# Tuning a minibinder against a DinB-like protein

The target, a DinB-like domain-containing protein from Bacteroidota: MNKTSRLKERFDEARSYSENICEPLEIEDYVPQPMVDVSPPKWHLGHTTWFFEAFVLEPYSKGYRLYHDDFAYLFNSYYNNAGERVLRPNRGLMSRPPVREVMAYRAYVTEQMLDFLDKNPDQEVWDVIEIGINHEQQHQELLVYDIKYILGN

The starting design, a helical minibinder of 71 residues: QSEREREKRRIKLLLEILKVILYDLVDFDDDDDDEEVESIFDFVADNEDDDEDLKEFILEFLKARQEILRR

Computed backbone of the complex, before any changes:
């Protein structure tokens, strides 16, 4: 198996595993933020998706169209262009988007990423994707912790 | 477009990624967290001027944080 096919499999597995972690949740469990150190599962799922959109697809995929213009505000953790973001303590106050739209966002970006990887991107883009996979894996650990708190463990 | 200019764009992108990763866990009500993150960022930005070294730092940082979170 070549390096691109292996990276594509690792990416796809990471995206799937994040959703598998959330499988036991009811829709209502995706939204709460019972304390400032816990982020809603909905935010984690959108945030890791935003990462690939913002740092891979937008800069490197020719003709890529953003899923929704407002999602950078909703899902980024830092913004260096003096834009606004949802502060970590307020992530549970997001009324929009609904969970079903976060899952649609994930599907859109995942499919665009898989198509992009089929085009054998340059090594520099590979490195960003590898960082993105590890970043999502960090958020998988955060998801497990935050879900335990939300459900009262 | 020179190799040097390509390297500068890549370093800029990697530094933006590092800020995202650092701020994933920042609580704005905690000024000590902001100072710690800015100190880490400044140290890395001053000392990692090779894009491969910066990439490696980011990956090792994520691995270390992931191990802490598993506990």
């Amino acid at each position: 198996m070549n390096k691109t096919s292996r990276l594509k499999e690792r990416f796809d597995e990471a995206r799937s595993y994040s959703e598998n972690i959330c499988e036991p949740l009811e829709i209502e469990d995706y939204v709460p933020q019972p304390m400032v150190d816990v982020s809603p599962p909905k935010w984690h799922l959108g945030h890791t998706t935003w990462f690939f959109e913002a740092f891979v697809l937008e800069p490197y995929s020719k003709g890529y169209r953003l899923y929704h213009d407002d999602f950078a505000y909703l899902f980024n953790s830092y913004y260096n262009n003096a834009g606004e973001r949802v502060l970590r303590p307020n992530r549970g106050l997001m009324s929009r988007p609904p969970v079903r739209e976060v899952m649609a966002y994930r599907a859109y970006v995942t499919e665009q990423m898989l198509d992009f990887l089929d085009k054998n991107p340059d090594q520099e883009v590979w490195d960003v994707i590898e960082i993105g996979i590890n970043h999502e894996q960090q958020h998988q650990e955060l998801l497990v912790y935050d879900i335990k708190y939300i459900l009262g463990n | 477009q020179s190799e040097r200019e390509r390297e500068k764009r890549r370093i800029k992108l990697l530094l933006e990624i590092l800020k995202v990763i650092l701020y994933d866990l920042v609580d704005f009500d905690d000024d000590d967290d902001d100072e710690e993150v800015e100190s880490i960022f400044d140290f890395v930005a001053d000392n990692e001027d090779d894009d491969e070294d910066l990439k490696e730092f980011i990956l090792e940082f994520l691995k270390a944080r992931q191990e802490i979170l598993r506990r």

The target's site is mostly helical. It offers aromatic residues (Trp50, Phe51, Phe55, Tyr60, Tyr78), histidines (His47, His135, His139), aliphatic side chains (Ile131, Leu142) and acids (Glu124, Asp127, Glu141). The binder meets it with its first and third helices.

All structures and binding effects here are computed, not measured. Each step makes two substitutions in the best design so far and is judged against that design.

## Step 1: Positions 32 and 55

Changing aspartate 32 to methionine and lysine 55 to valine gives higher predicted affinity. Binder Met32 lies in a loop and, like the aspartate, makes no lasting target contact. On the third helix, Val55 gives up a salt bridge to target Asp127 but still rests against it and adds target Ile131. That nonpolar contact is a plausible cause, though neither change is tested alone. Both are carried forward.

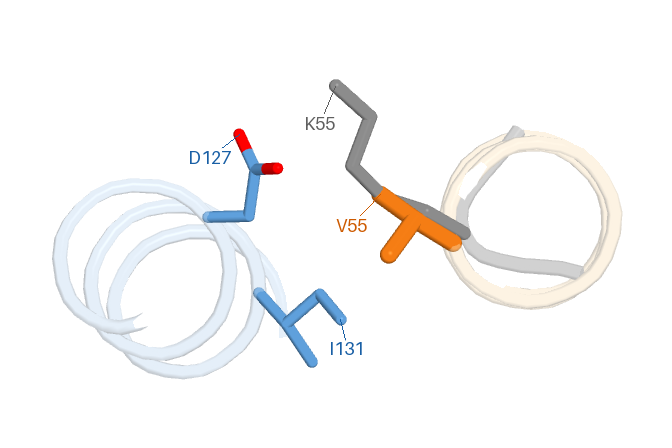
Lysine 55 to valine beside target Asp127 and Ile131, with the old side chain gray, the new one orange and target residues blue. Only one of the repeated predictions is pictured each time, with dashes for its possible hydrogen bonds; the text follows the consensus of the predictions, so the two can differ.

## Step 2: Positions 20 and 23

With valine 20 to leucine and tyrosine 23 to lysine, predicted affinity is lower. On the first helix, Leu20 keeps target Trp50 and Phe55 and adds Phe51, Ser77 and Tyr78. Lys23 leans on target Tyr78, where the tyrosine met Tyr79. Crowding by leucine or loss of the aromatic ring could outweigh the added contacts. Neither change is kept.

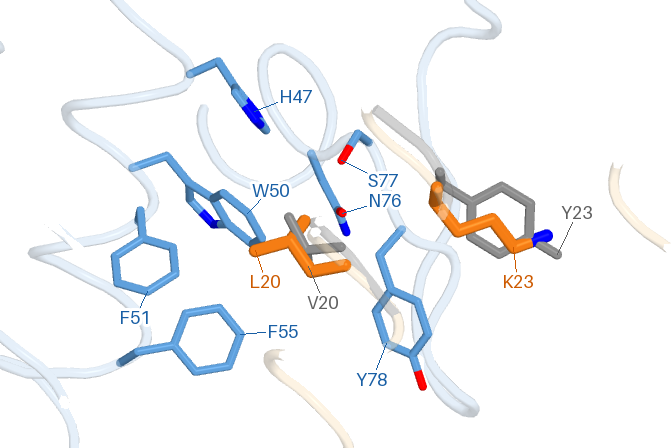
Valine 20 to leucine and tyrosine 23 to lysine near target Trp50, Phe51, Phe55 and Tyr78.

## Step 3: Positions 24 and 66

Aspartate 24 to asparagine and glutamine 66 to leucine leave predicted affinity much lower. Binder Asp24 hydrogen-bonds to target His47, His135 and His139, whereas the neutral amide loses His47. Leu66 settles against target Ile131 and Asn134, while binder residues 55, 58 and 59 lose contacts. A weakened histidine network or a disturbed third helix may be responsible. The pair is dropped.

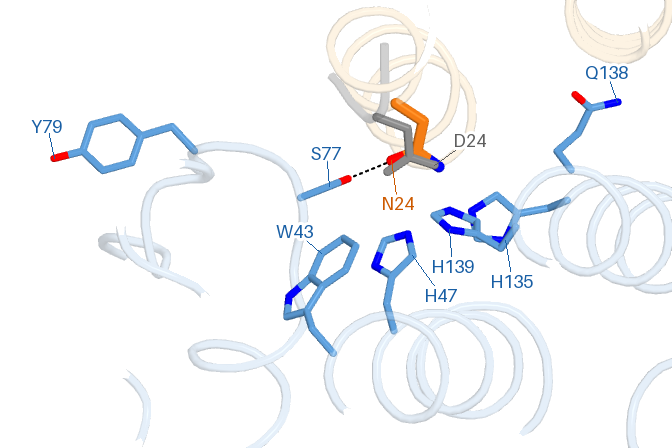
Aspartate 24 to asparagine among target His47, His135 and His139.

## Step 4: Positions 21 and 58

Predicted affinity is lower after isoleucine 21 to leucine and isoleucine 58 to valine. Leu21 sits more fully against target His135, and the shorter Val58 still reaches target Ile131. The contacts do not explain the decline, and both isoleucines stay.

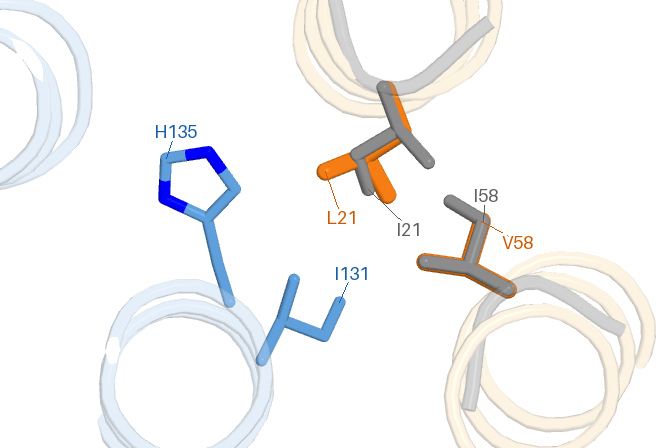
Isoleucine 21 to leucine and isoleucine 58 to valine beside target Ile131 and His135.

## Step 5: Positions 69 and 70

Leucine 69 to asparagine and arginine 70 to lysine leave predicted affinity about the same. At the binder's C-terminal end, Asn69 loses target Leu142 and only grazes Glu141, while Lys70 lacks the arginine's salt bridge to Glu141. These end contacts appear dispensable. The best design so far stands.

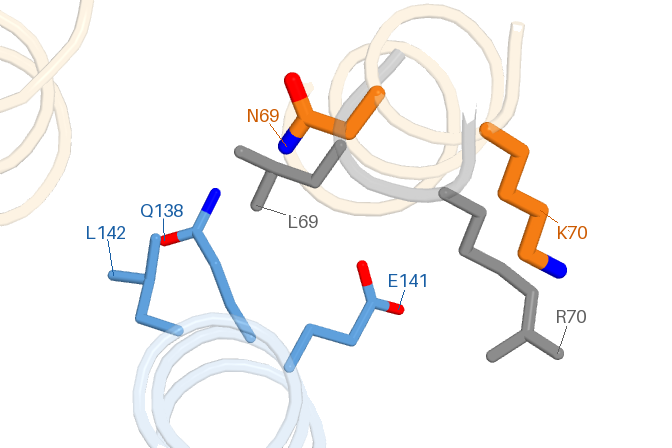
Leucine 69 to asparagine and arginine 70 to lysine near target Glu141 and Leu142.

## Step 6: Positions 30 and 38

With aspartate 30 to tyrosine and glutamate 38 to arginine, predicted affinity is essentially unchanged. In the binder's loop, Tyr30 replaces a like-charge approach to target Asp37 with a hydrogen bond, to no evident benefit. Position 38, on the second helix, engages the target in neither form. Neither substitution is adopted.

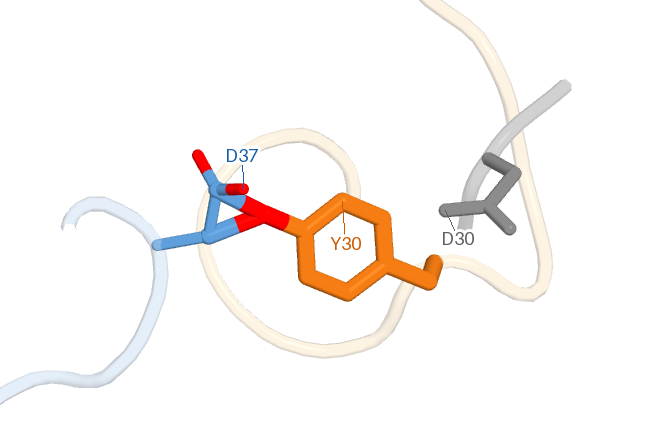
Aspartate 30 to tyrosine beside target Asp37.

## Step 7: Positions 6 and 13

Arginine 6 to aspartate and leucine 13 to valine make little difference to predicted affinity. Asp6 loses salt bridges to target Asp122 and Glu124, but binder Arg9 picks up Glu124, perhaps compensating. The smaller Val13 loses target Tyr60 and just brushes Phe55. Both are set aside.

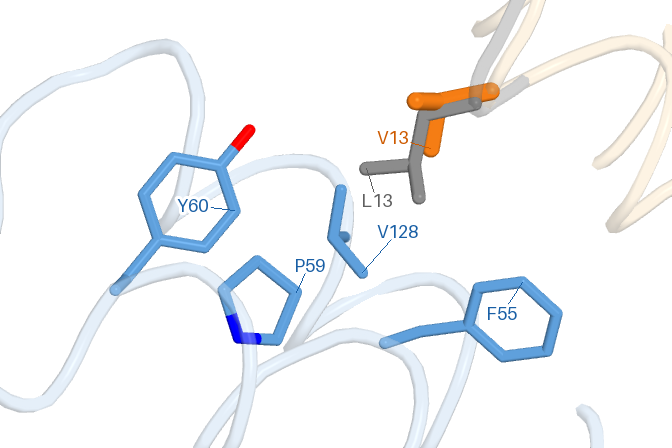
Leucine 13 to valine near target Phe55 and Tyr60.

## Step 8: Positions 17 and 27

Predicted affinity holds level with isoleucine 17 to valine and aspartate 27 to isoleucine. Val17 loses target Val128 but keeps Phe51 and Phe55, which may be the contacts that matter. Ile27 reaches target Trp43, where the aspartate only skimmed the loop around Asp37. Neither goes forward.

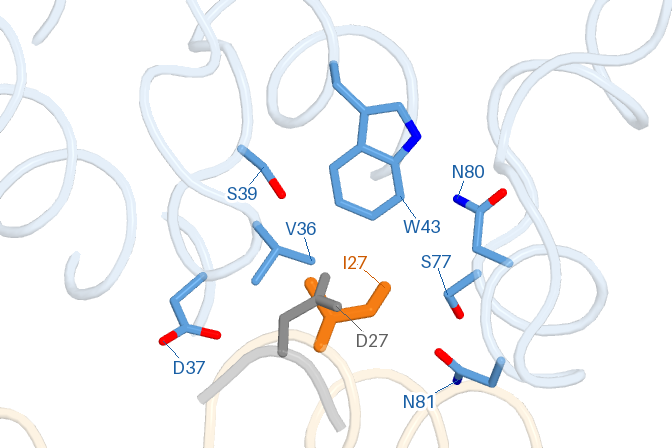
Aspartate 27 to isoleucine near target Asp37, Ser39 and Trp43.

## Step 9: Positions 21 and 55

After isoleucine 21 to glycine and valine 55 to serine, predicted affinity is far lower. The binder shifts, and neither new residue holds on to the target. Ile21 had lightly touched target Ile131 and His135, and Val55 had covered Asp127 and Ile131. Removing nonpolar bulk probably undermines this patch, and glycine may also destabilize the helix. Both are discarded.

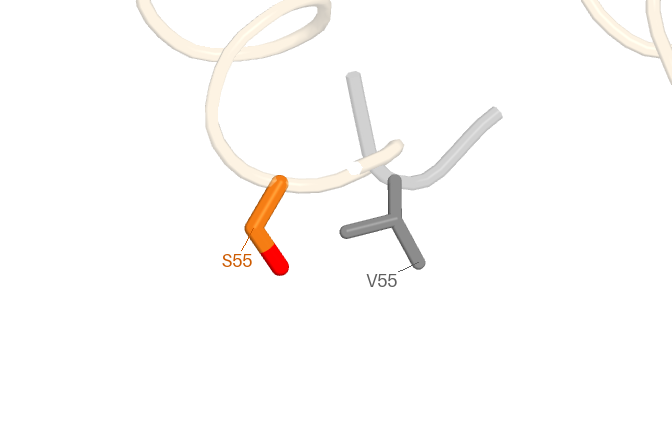
Valine 55 to serine, with the old binder laid onto the new pose and no target residue close enough to draw.

## Step 10: Positions 23 and 62

Tyrosine 23 to tryptophan and leucine 62 to methionine yield similar predicted affinity. Trp23 keeps an aromatic ring at the interface, against target Tyr78 instead of Tyr79. On the third helix, Met62 meets target Asn134 and His135 as leucine did, consistent with their similar size and nonpolar character. The best design so far is retained.

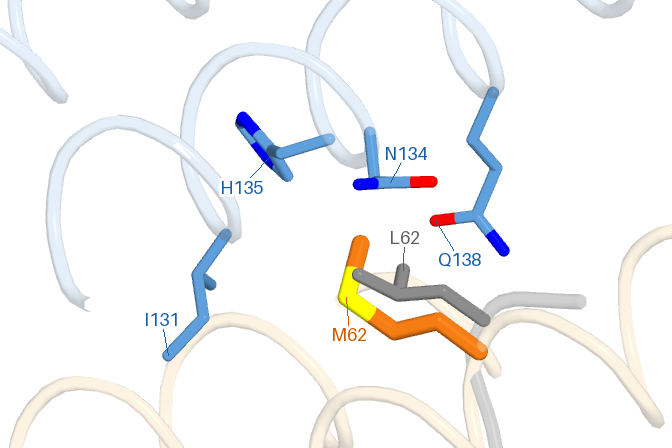
Leucine 62 to methionine beside target Asn134 and His135.

## Step 11: Positions 6 and 62

Arginine 6 to tyrosine and leucine 62 to asparagine bring much lower predicted affinity. Tyr6 loses the arginine's salt bridges, a loss tolerated in step 7. Suspicion therefore falls on polar Asn62, which trades packing against target Asn134 and His135 for a backbone hydrogen bond with Gln138. Neither is kept.

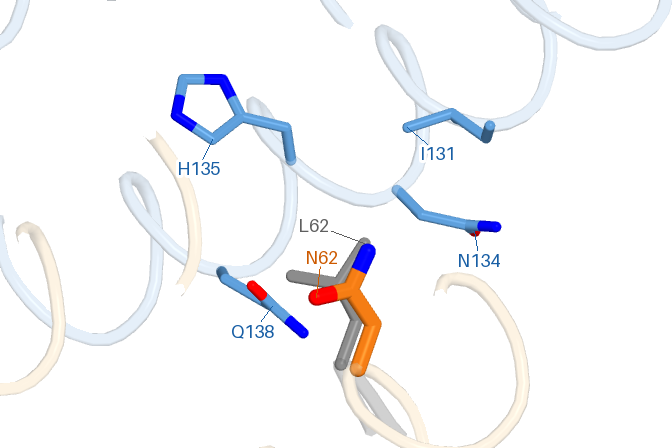
Leucine 62 to asparagine near target Asn134, His135 and Gln138.

## Step 12: Positions 19 and 27

With lysine 19 to arginine and aspartate 27 to alanine, predicted affinity scarcely moves. Arg19 hydrogen-bonds to target Tyr78, where lysine had no persistent partner, and little Ala27 fits against target Asp37 and Arg88. These new contacts bring no apparent gain, and the pair is left behind.

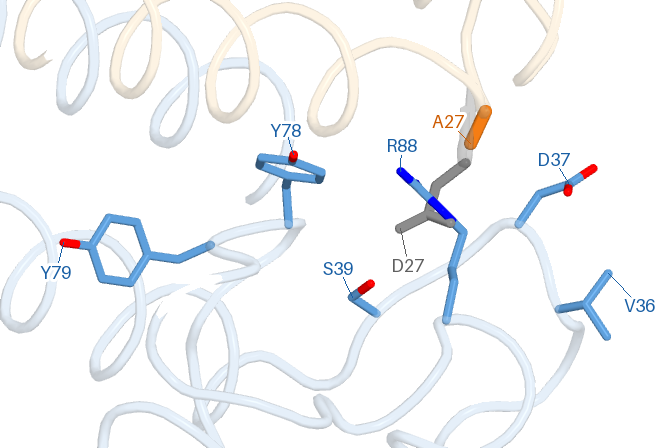
Aspartate 27 to alanine near target Asp37 and Arg88.

## Step 13: Positions 38 and 62

Predicted affinity is far lower with glutamate 38 to phenylalanine and leucine 62 to arginine. The binder cannot be placed reliably, so its new contacts are unknown. Position 38 was away from the target and accepted arginine in step 6. The likelier culprit is a long, charged side chain where leucine fitted against target Asn134 and His135. Both are dropped.

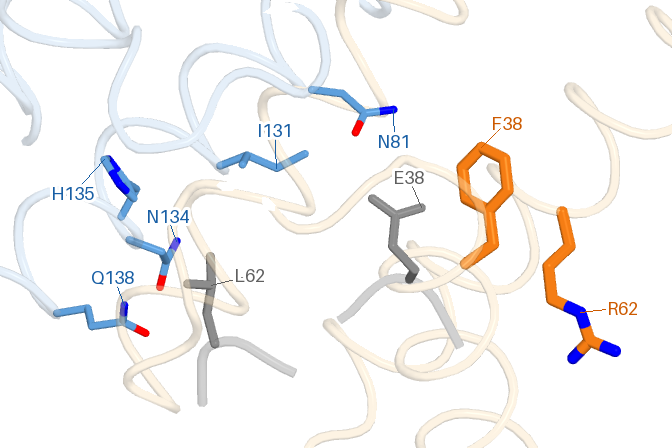
Leucine 62 to arginine and glutamate 38 to phenylalanine, laid onto the earlier pose, with target Asn81, Asn134 and His135.

## Step 14: Positions 10 and 13

Arginine 10 to isoleucine and leucine 13 to lysine leave predicted affinity roughly level. Ile10 still rests on target Glu124 but loses the hydrogen bond to its backbone and the salt bridge to Asp127. Lys13 keeps target Tyr60 and loses Phe55. This stretch of the first helix seems forgiving, but neither change is adopted.

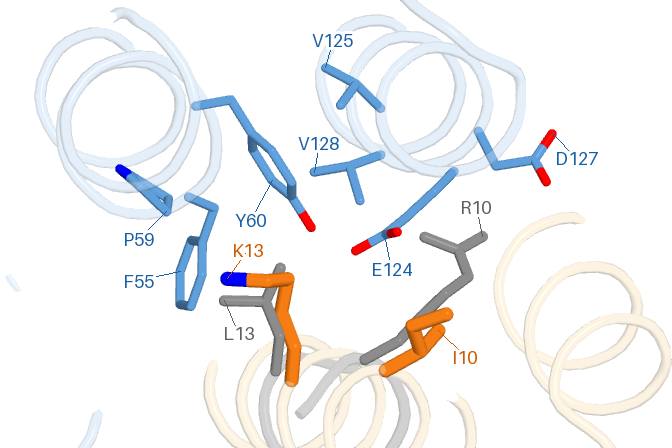
Arginine 10 to isoleucine and leucine 13 to lysine near target Phe55, Tyr60, Glu124 and Asp127.

## Step 15: Positions 14 and 27

Leucine 14 to tryptophan and aspartate 27 to arginine result in much lower predicted affinity. Trp14 presses against target Asp127, Val128 and Ile131, where leucine made only slight contact, and binder Arg6 and Arg10 rearrange their salt bridges. Arg27 gains a salt bridge to target Asp146 but lies against positively charged Arg88. Excess bulk or charge repulsion could explain the fall. Both are discarded.

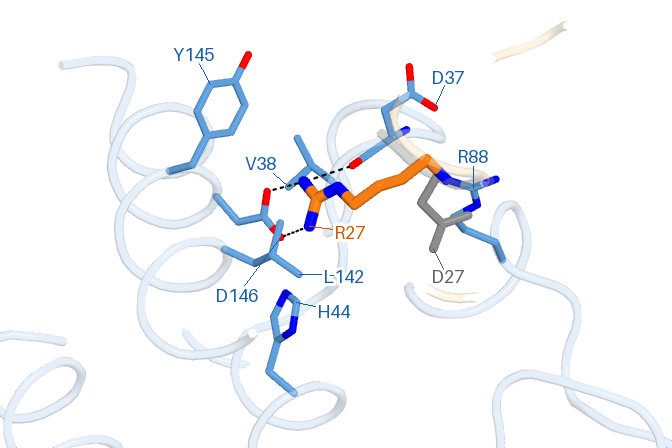
Aspartate 27 to arginine near target Asp37, Arg88, Leu142 and Asp146.

## Step 16: Positions 10 and 66

With arginine 10 to glutamine and glutamine 66 to arginine, predicted affinity is higher. Gln10 loses the salt bridge to target Asp127, keeps its hold on Glu124 and adds a hydrogen bond to Tyr60. Position 66 previously made only glancing contacts, but arginine hydrogen-bonds to target Gln137 and forms a salt bridge with Glu141. Either change may contribute, despite binder Asp51 now approaching the like-charged target Glu124. Both are carried forward.

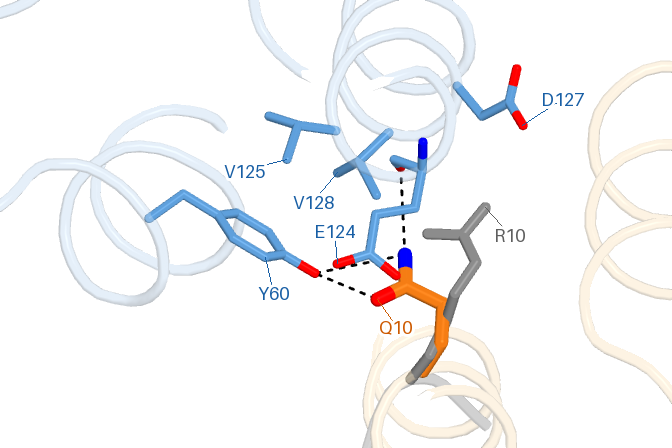
Arginine 10 to glutamine near target Tyr60, Glu124 and Asp127.

## What this target wants from a binder

The best design overall: QSEREREKRQIKLLLEILKVILYDLVDFDDDMDDEEVESIFDFVADNEDDDEDLVEFILEFLKARREILRR

It carries Gln10, Met32, Val55 and Arg66. Its predicted affinity is much higher than the starting design's, and its interface is modelled with confidence.

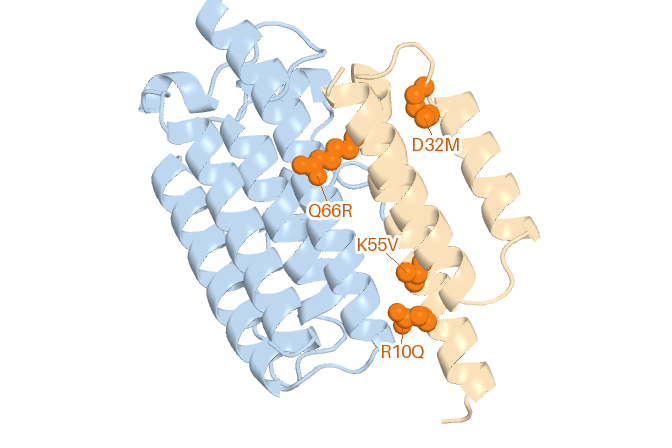
The final complex, with the target pale blue, the binder pale orange and the changed side chains as orange spheres.

Because substitutions came in pairs, preferences at single positions are inferences. The predictions favor a nonpolar third-helix face: binder Val55, Ile58 and Leu59 around target Ile131, and leucine or methionine at 62 against target Asn134 and His135. On the first helix, they favor isoleucine or valine at 17 and valine at 20 against the target's aromatic patch, isoleucine at 21 and an aromatic ring at 23.

The favored polar contacts join binder Asp24 to the target's histidines, Gln10 to target Tyr60 and Glu124, and Arg66 to target Gln137 and Glu141. Binder positions 6, 13, 19, 30, 69 and 70 appear more tolerant.

The predictions most strongly disfavor designs with asparagine or arginine at binder position 62, stripped-down side chains at 21 and 55, Asn24 paired with Leu66, or Trp14 paired with Arg27. Extra contacts alone are no guarantee of higher predicted affinity.